# Side-chain preferences at a helix and strand surface of a YlxP-like protein

A surface that mixes nonpolar and charged groups poses a chemical problem: a binder must cover the hydrocarbon without stranding polar atoms away from water. The site considered here, on a YlxP-like protein from Myxococcota, is such a surface, with a helix and nearby strands presenting aliphatic side chains among serines, aspartates and arginines. The binder is a 118-residue nanobody (VHH). All structures and binding effects described here are model predictions, and none is an experimental finding.

Target sequence: MVVGVCRIVLALPSVDSLKGKRSIVRRIVDRVRHKFNAAIAEVAEMDAHRRAVLGFAVVSNDARHANSMVDTIVSFVSSATEALVIDRSMEIVHLEDHFGGGLDAAIDRSYDEPGEDDDDGR

Starting nanobody: QVQLVESGGGLVRPGGSLRLSCAASGSIGRFNLMGWYRQAPGKQRELVARILSDRFAQYADSVKGRFTISRDNAKNAVYLQMNSLKPEDTAVYYCNAIRTDDDLYEYWGQGTQVTVSS

The two are predicted to dock like this:
């Protein structure tokens, strides 16, 4: 299982007030929710009039598909006439299949470092 | 003071290629968004392509598959590779850049002429 997580920064050049910003942000968030199977919200800079920071997440079984979904959502937001995407950052989070393998297996998210467990066989 | 300087425009036959370059002078930081716009005589300025600092790119439909935008973050430079040029690509091409701050400020270059003519 993979989760595509993305943070985007919007510039809102014509906005004069927090009320005007919130109206635009609500419209964008609602349109994304309507068209895509994604969790999305404003996540930072709540008091800035001319900027908005949105976070969204998508779930997939395939990292390439998750990347494609993130790119599609960013492109959809970028087509909005009231807002300009000026930054984004993205991460693909991999979750292991071993949730049913017990508590210790479920919390062990470490990967092998070559120098740490050098051919131990444990 | 930030200045954008474009280069690489010129005259080319249909089907030909050009590479536009734009570099920022006097920059004190990375631009979040850089891009290219164009304006043909008697027409409104239109987006051609734009690119984020992580190299995510957006293109106008009329240039998809023919034009490729790229950037060099260390140089604060943006490039436009234009292939399979058509007469309708004839325009003045402008470099554009935006920095992330509370005072949203767009920087524009002086423009470079691209002419596609048989």
């Amino acid at each position: 299982m993979v989760v595509g997580v993305c943070r985007i920064v919007l510039a809102l050049p014509s906005v004069d007030s927090l009320k005007g910003k919130r109206s635009i942000v609500r419209r964008i968030v609602d349109r994304v929710r309507h068209k895509f199977n994604a969790a999305i919200a404003e996540v930072a800079e709540m008091d800035a009039h001319r900027r908005a920071v949105l976070g969204f997440a998508v779930v997939s079984n395939d990292a390439r598909h998750a990347n494609s979904m993130v790119d599609t959502i960013v492109s959809f937001v970028s087509s909005a006439t009231e807002a300009l995407v000026i930054d984004r950052s993205m991460e693909i989070v991999h979750l292991e299949d071993h949730f049913g393998g017990g508590l210790d297996a479920a919390i062990d998210r470490s990967y092998d470092e070559p120098g740490e467990d050098d051919d131990d066989g444990r | 003071q930030v200045q954008l300087v474009e280069s690489g425009g010129g005259l080319v036959r249909p089907g030909g290629s050009l590479r536009l370059s734009c570099a920022a002078s006097g920059s004190i930081g990375r631009f979040n968004l850089m891009g290219w716009y164009r304006q043909a005589p008697g027409k409104q300025r239109e987006l051609v392509a734009r690119i984020l600092s992580d190299r995510f790119a957006q293109y106008a439909d009329s240039v998809k598959g023919r034009f490729t935008i790229s950037r060099d973050n260390a140089k604060n430079a943006v490039y436009l590779q234009m292939n399979s040029l058509k007469p309708e690509d004839t325009a003045v091409y402008y470099c554009n850049a935006i920095r992330t701050d509370d005072d949203l400020y767009e920087y524009w270059g002086q423009g470079t002429q691209v002419t596609v003519s048989s």

Numbering is sequential along each chain and follows no antibody scheme. At the start, binder CDR1 residues N32 and L33 rest on target I86, with L33 also reaching L84. In CDR2, L52 lies along target V85 to R88, D54 forms a salt bridge with R88, F56 meets the helix, and binder R50 hydrogen-bonds to the backbone of target S78. CDR3 reaches target I86, A11 and P13.

Each step makes substitutions in the nanobody and is compared with the parent sequence, the best design up to that point.

## CDR2 and the target helix

Step 1 combines S53A/Q58H in CDR2 with D102R in CDR3. The original residues only graze the target, at D87, S78 and R51 respectively. The combination is computed to be favorable and becomes the parent sequence. H58 packs against target S78 and S79, and F56 extends its contact to S75, while A53 and R102 find no lasting partner. Better coverage of the helix is a plausible cause, although no single substitution can be credited.

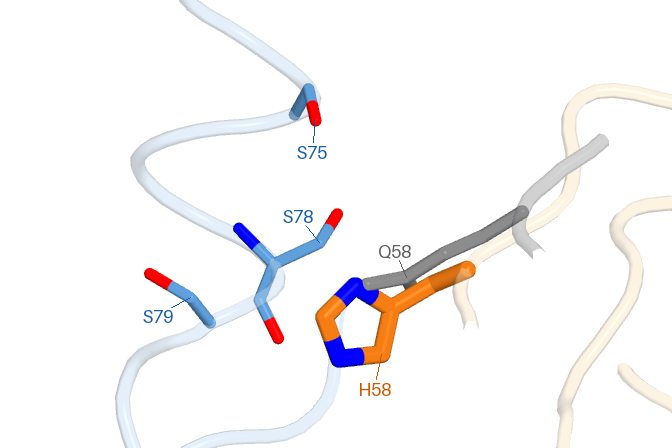
Q58H near target S75, S78 and S79, with the old side chain in gray, the new one in orange and target residues in blue. Throughout, dashed lines are the polar contacts of just the one model drawn; the text goes by what most predictions agree on, which may be fewer bonds.

Step 2, F56N, replaces a ring that lies against target D71, V74, S75 and R88. The substitution is computed to be unfavorable. Asparagine retains only R88, and binder D54 loses its packing against that arginine. A short, polar amide probably cannot span the gap between helix and strand as the ring does.

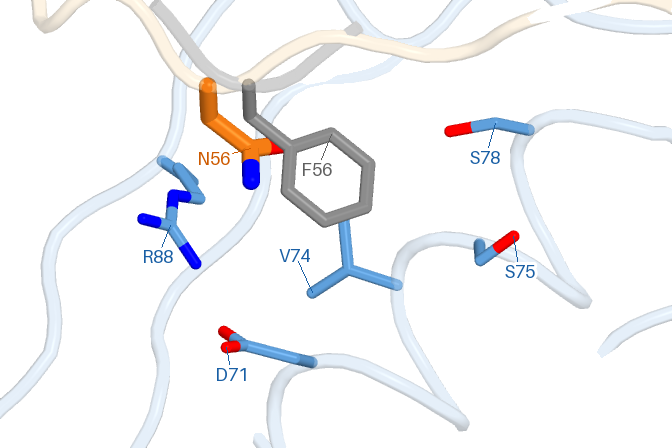
F56N with target D71, V74, S75, S78 and R88.

## CDR3 and the target strands

Step 3 is D101T, at a CDR3 position with no persistent target contact. It is computed to be essentially neutral, and the parent sequence stays. Threonine merely brushes target R51, suggesting that the position contributes little with either residue.

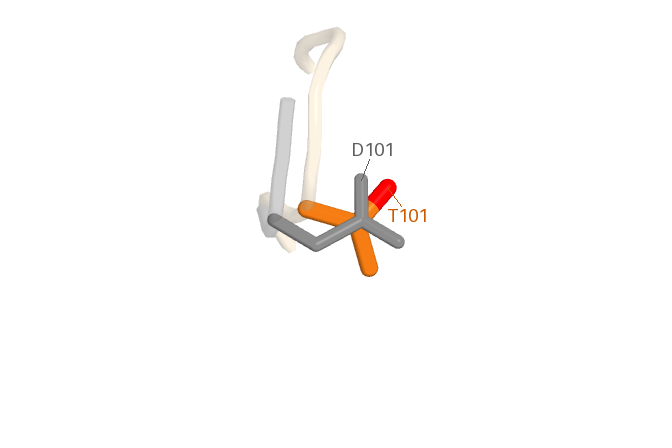
D101T, with no target residue close enough to be drawn.

In step 4, T100W replaces a threonine that hydrogen-bonds to target R51 in the current parent sequence. This change is computed to be favorable and is carried forward. Tryptophan packs against target R50, R51 and I86. The pose shifts, bringing binder I98 onto target L84 and binder L104 onto P13, while D54 loses some packing on R88. An indole suits both flat guanidinium groups and aliphatic carbon, so its broad contact may outweigh the lost hydrogen bond.

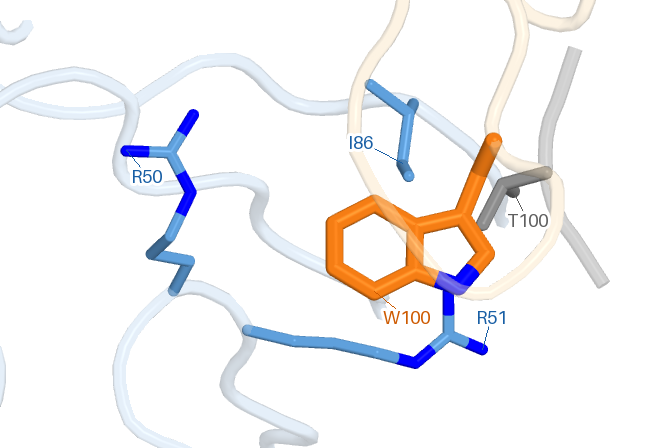
T100W with target R50, R51 and I86.

## The junction of helix and strand

Step 5 pairs R50K/F56Y in CDR2. Binder R50 hydrogen-bonds to the target S78 backbone, and F56 now sits against D71, V74 and R88. The computed effect is strongly unfavorable. Yet lysine keeps the hydrogen bond and packs on S78, while tyrosine keeps the ring contacts and adds hydrogen bonds to the backbone of D71 and S75. Binder L104 loses target A11, but the contacts do not explain so large a penalty, and neither substitution is isolated.

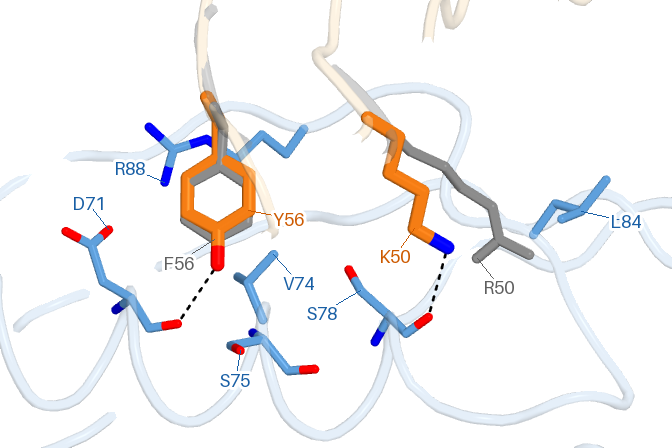
R50K/F56Y with target D71, V74, S75, S78, L84 and R88.

Step 6 makes F56Q alone, exchanging the ring on target D71, V74 and R88 for a flexible amide. It is computed to be highly unfavorable. Glutamine reaches V74 and R88 but not D71, and binder I98 parts from target L84. As with asparagine, a polar group seems a poor replacement for a flat nonpolar face.

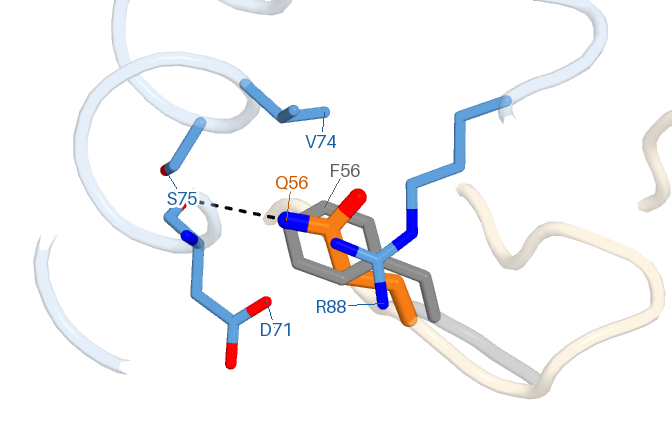
F56Q with target D71, V74, S75 and R88.

Step 7, R50M/I98F, alters the binder arginine bonded to the target S78 backbone and the CDR3 isoleucine resting on L84. The pair is computed to be strongly unfavorable. No reliable binding geometry emerges, so new contacts cannot be assigned. Methionine cannot donate the side-chain hydrogen bond, and phenylalanine may crowd the strand; either could be responsible.

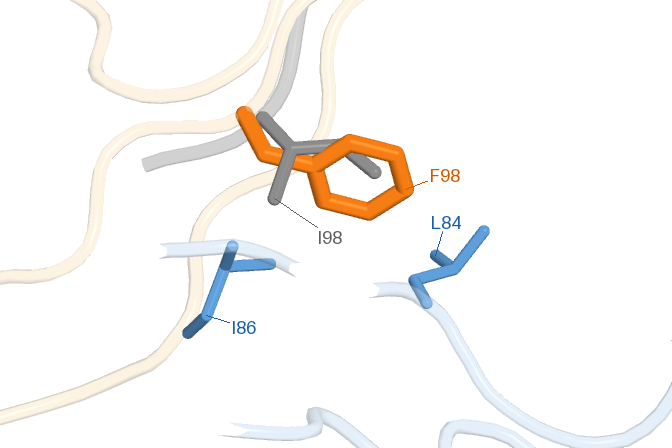
I98F near target L84 and I86, with the variant superimposed on the pose of the parent sequence.

With F56L, step 8 puts an aliphatic side chain in place of the ring against target D71, V74 and R88. The result is computed to be unfavorable by a wide margin. Leucine touches the same residues, but the pose moves, and target R88 trades its packing with binder L52 for packing with D54. Hydrophobicity alone thus appears insufficient, and the planar shape of phenylalanine may matter.

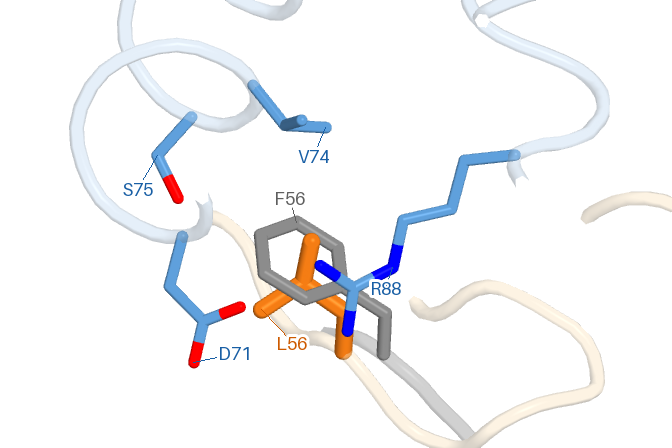
F56L with target D71, V74, S75 and R88.

Step 9 introduces L33I/D54Q/F56I. In the parent sequence, L33 lightly touches target L84, V85 and I86, D54 pairs with R88, and F56 bridges helix and strand. Together the substitutions are computed to be very unfavorable, and the model cannot place the nanobody with confidence. Removing both the charge and the ring beside R88 is a possible cause, though L33I may contribute.

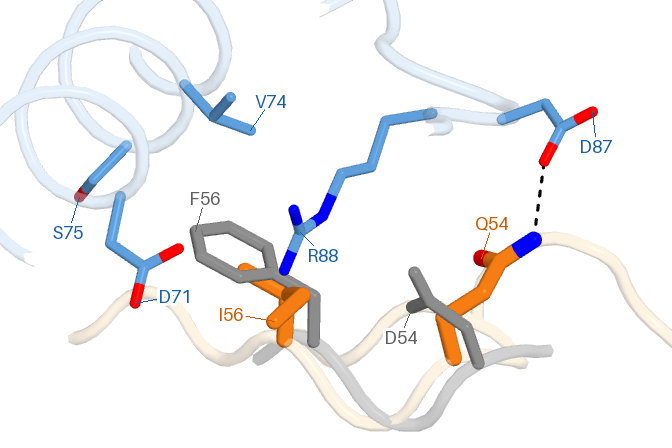
D54Q/F56I with target D71, V74, S75, D87 and R88.

Step 10, R50K/F56K, places lysines at the binder positions that contact the target S78 backbone and the D71, V74 and R88 patch. The outcome is computed to be strongly unfavorable. K50 retains the backbone bond and packs on S78, and binder L104 gains contact with target R50. K56 hydrogen-bonds to S75 and touches R88 but abandons D71 and V74. Lost helix coverage and a positive charge beside R88 may both be costly, although the share due to R50K is unknown.

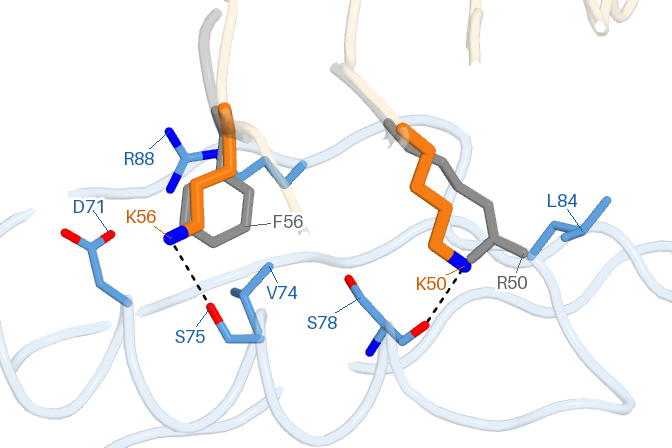
R50K/F56K with target D71, V74, S75, S78, L84 and R88.

Step 11 enlarges three side chains through N32H/L33F/F56W. N32 rests on target I86, L33 skims L84 to I86, and F56 occupies its patch at D71, V74 and R88. This set is computed to be highly unfavorable, and the binding geometry becomes uncertain. Crowding is conceivable, but there are no dependable contacts with which to test that idea.

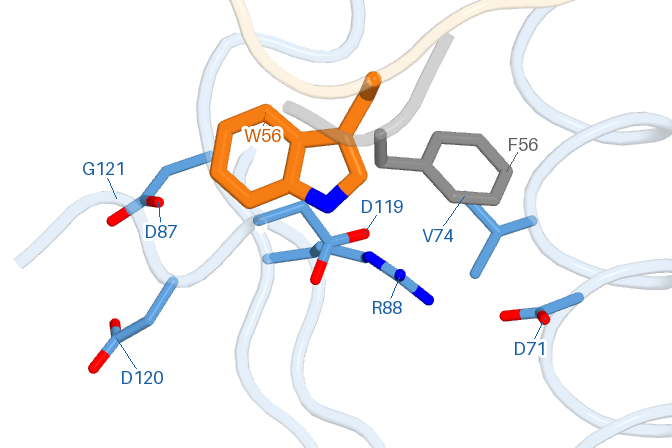
F56W with target D71, V74, D87, R88 and the C-terminal residues D119 to G121.

## The interface rim and its neighbors

Step 12 is R55G/I98V. Binder R55 in CDR2 has no stable target contact, while I98 packs against target L84. The pair is computed to be favorable and becomes the parent sequence. G55 likewise stays clear of the target, and V98 only brushes L84 and I86, so the contacts offer no clear explanation. Glycine might ease the CDR2 turn or remove a positive charge near target R88, but its effect cannot be separated from that of valine.

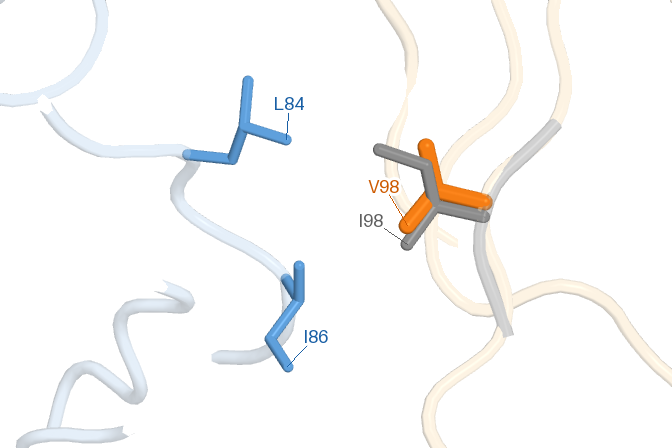
I98V with target L84 and I86.

In step 13, F56S/D103E changes the ring that now covers target D71, V74, S75 and R88, along with a CDR3 aspartate salt-bridged to target R50. The computed effect is strongly unfavorable. Serine scarcely reaches R88, and glutamate holds no consistent contact despite keeping the charge. Both losses may count, and the second hints that the ion pair depends on side-chain length.

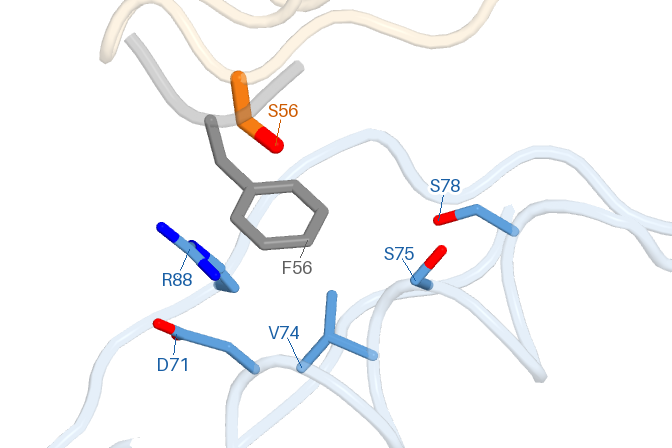
F56S with target D71, V74, S75, S78 and R88.

Step 14 combines N32H/F56N, replacing the CDR1 contact with target I86 and the ring on D71, V74, S75 and R88. It is computed to be very unfavorable. Histidine still packs on I86, whereas N56 again keeps only R88. Losing the helix contacts is the likelier cause, given step 2. The penalty is larger here, but the parent sequence also differs, so the excess cannot be assigned to N32H.

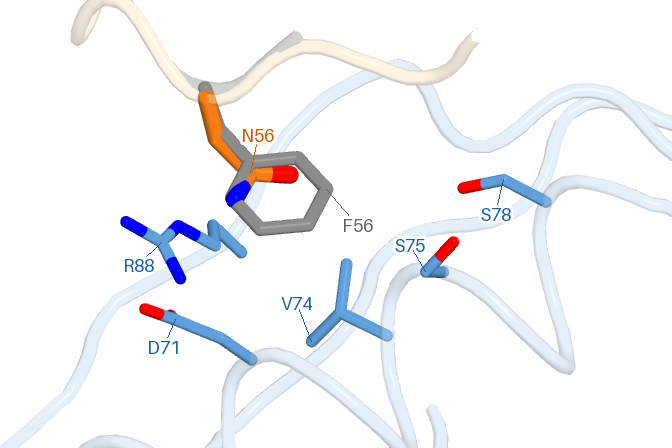
F56N with target D71, V74, S75, S78 and R88.

Step 15, I28T, concerns a CDR1 residue that does not regularly touch the target. The substitution is computed to be about neutral and is not retained. Threonine also stays out of contact, consistent with a position outside the interface.

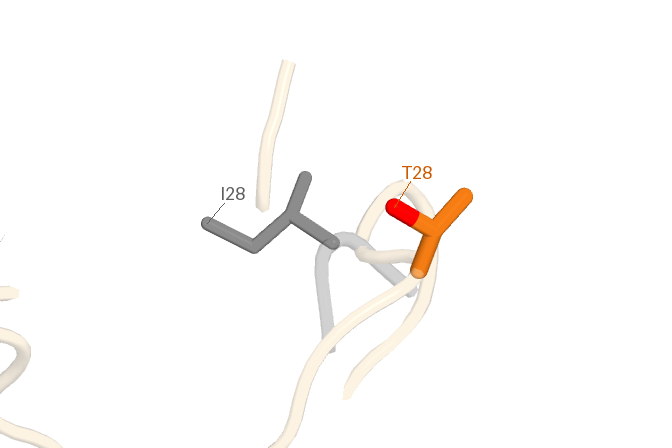
I28T, with no target residue near enough to be drawn.

Step 16 is D54G, which removes the CDR2 carboxylate paired with target R88. This substitution is computed to be unfavorable. Glycine makes no sustained contact, which suggests that the salt bridge is useful, though added loop flexibility could also play a part.

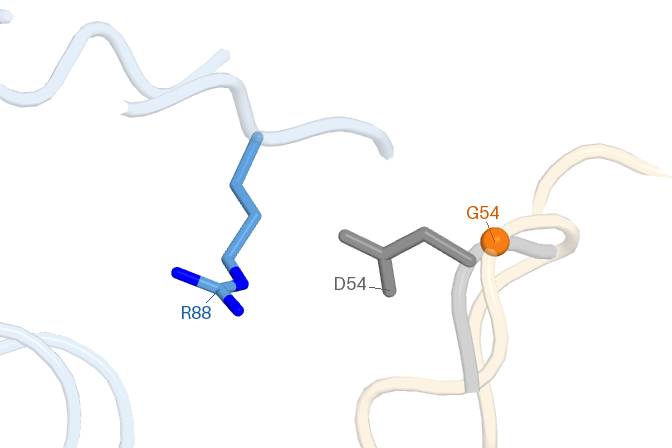
D54G with target R88.

## The interface as a whole

The best design is the product of step 12, carrying S53A/R55G/Q58H/I98V/T100W/D102R. It is computed to be far more favorable than the starting nanobody, and its interface is predicted with confidence.

Final nanobody: QVQLVESGGGLVRPGGSLRLSCAASGSIGRFNLMGWYRQAPGKQRELVARILADGFAHYADSVKGRFTISRDNAKNAVYLQMNSLKPEDTAVYYCNAVRWDRDLYEYWGQGTQVTVSS

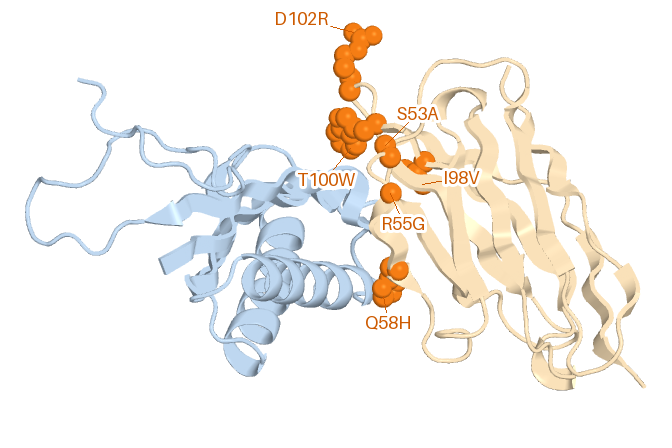
The final complex, with the target in pale blue, the binder in pale orange and side chains that differ from the start as orange spheres.

The predictions favor two aromatic anchors on the binder: phenylalanine at 56, across target D71, V74, S75 and R88, and tryptophan at 100, against target R50, R51 and I86. Between them, binder N32, L33 and L52 cover the strand from L84 to R88, and L104 meets target A11 and P13, although these contacts are not tested individually.

Polar contacts complete the modelled interface. Aspartates at binder 54 and 103 pair with target R88 and R50, respectively. Binder R50 hydrogen-bonds to the S78 backbone, while H58 hydrogen-bonds to S75 and packs on S78 and S79. Binder positions 28 and 101 appear tolerant of the threonine tried there.

Above all, the predictions argue against replacing F56: amides and leucine are unfavorable alone, and every other replacement is unfavorable in the combination tried. They also disfavor removing the D54 carboxylate and, less conclusively, changing binder R50 or D103. Extra hydrogen bonds alone are no assurance of better predicted binding at this site.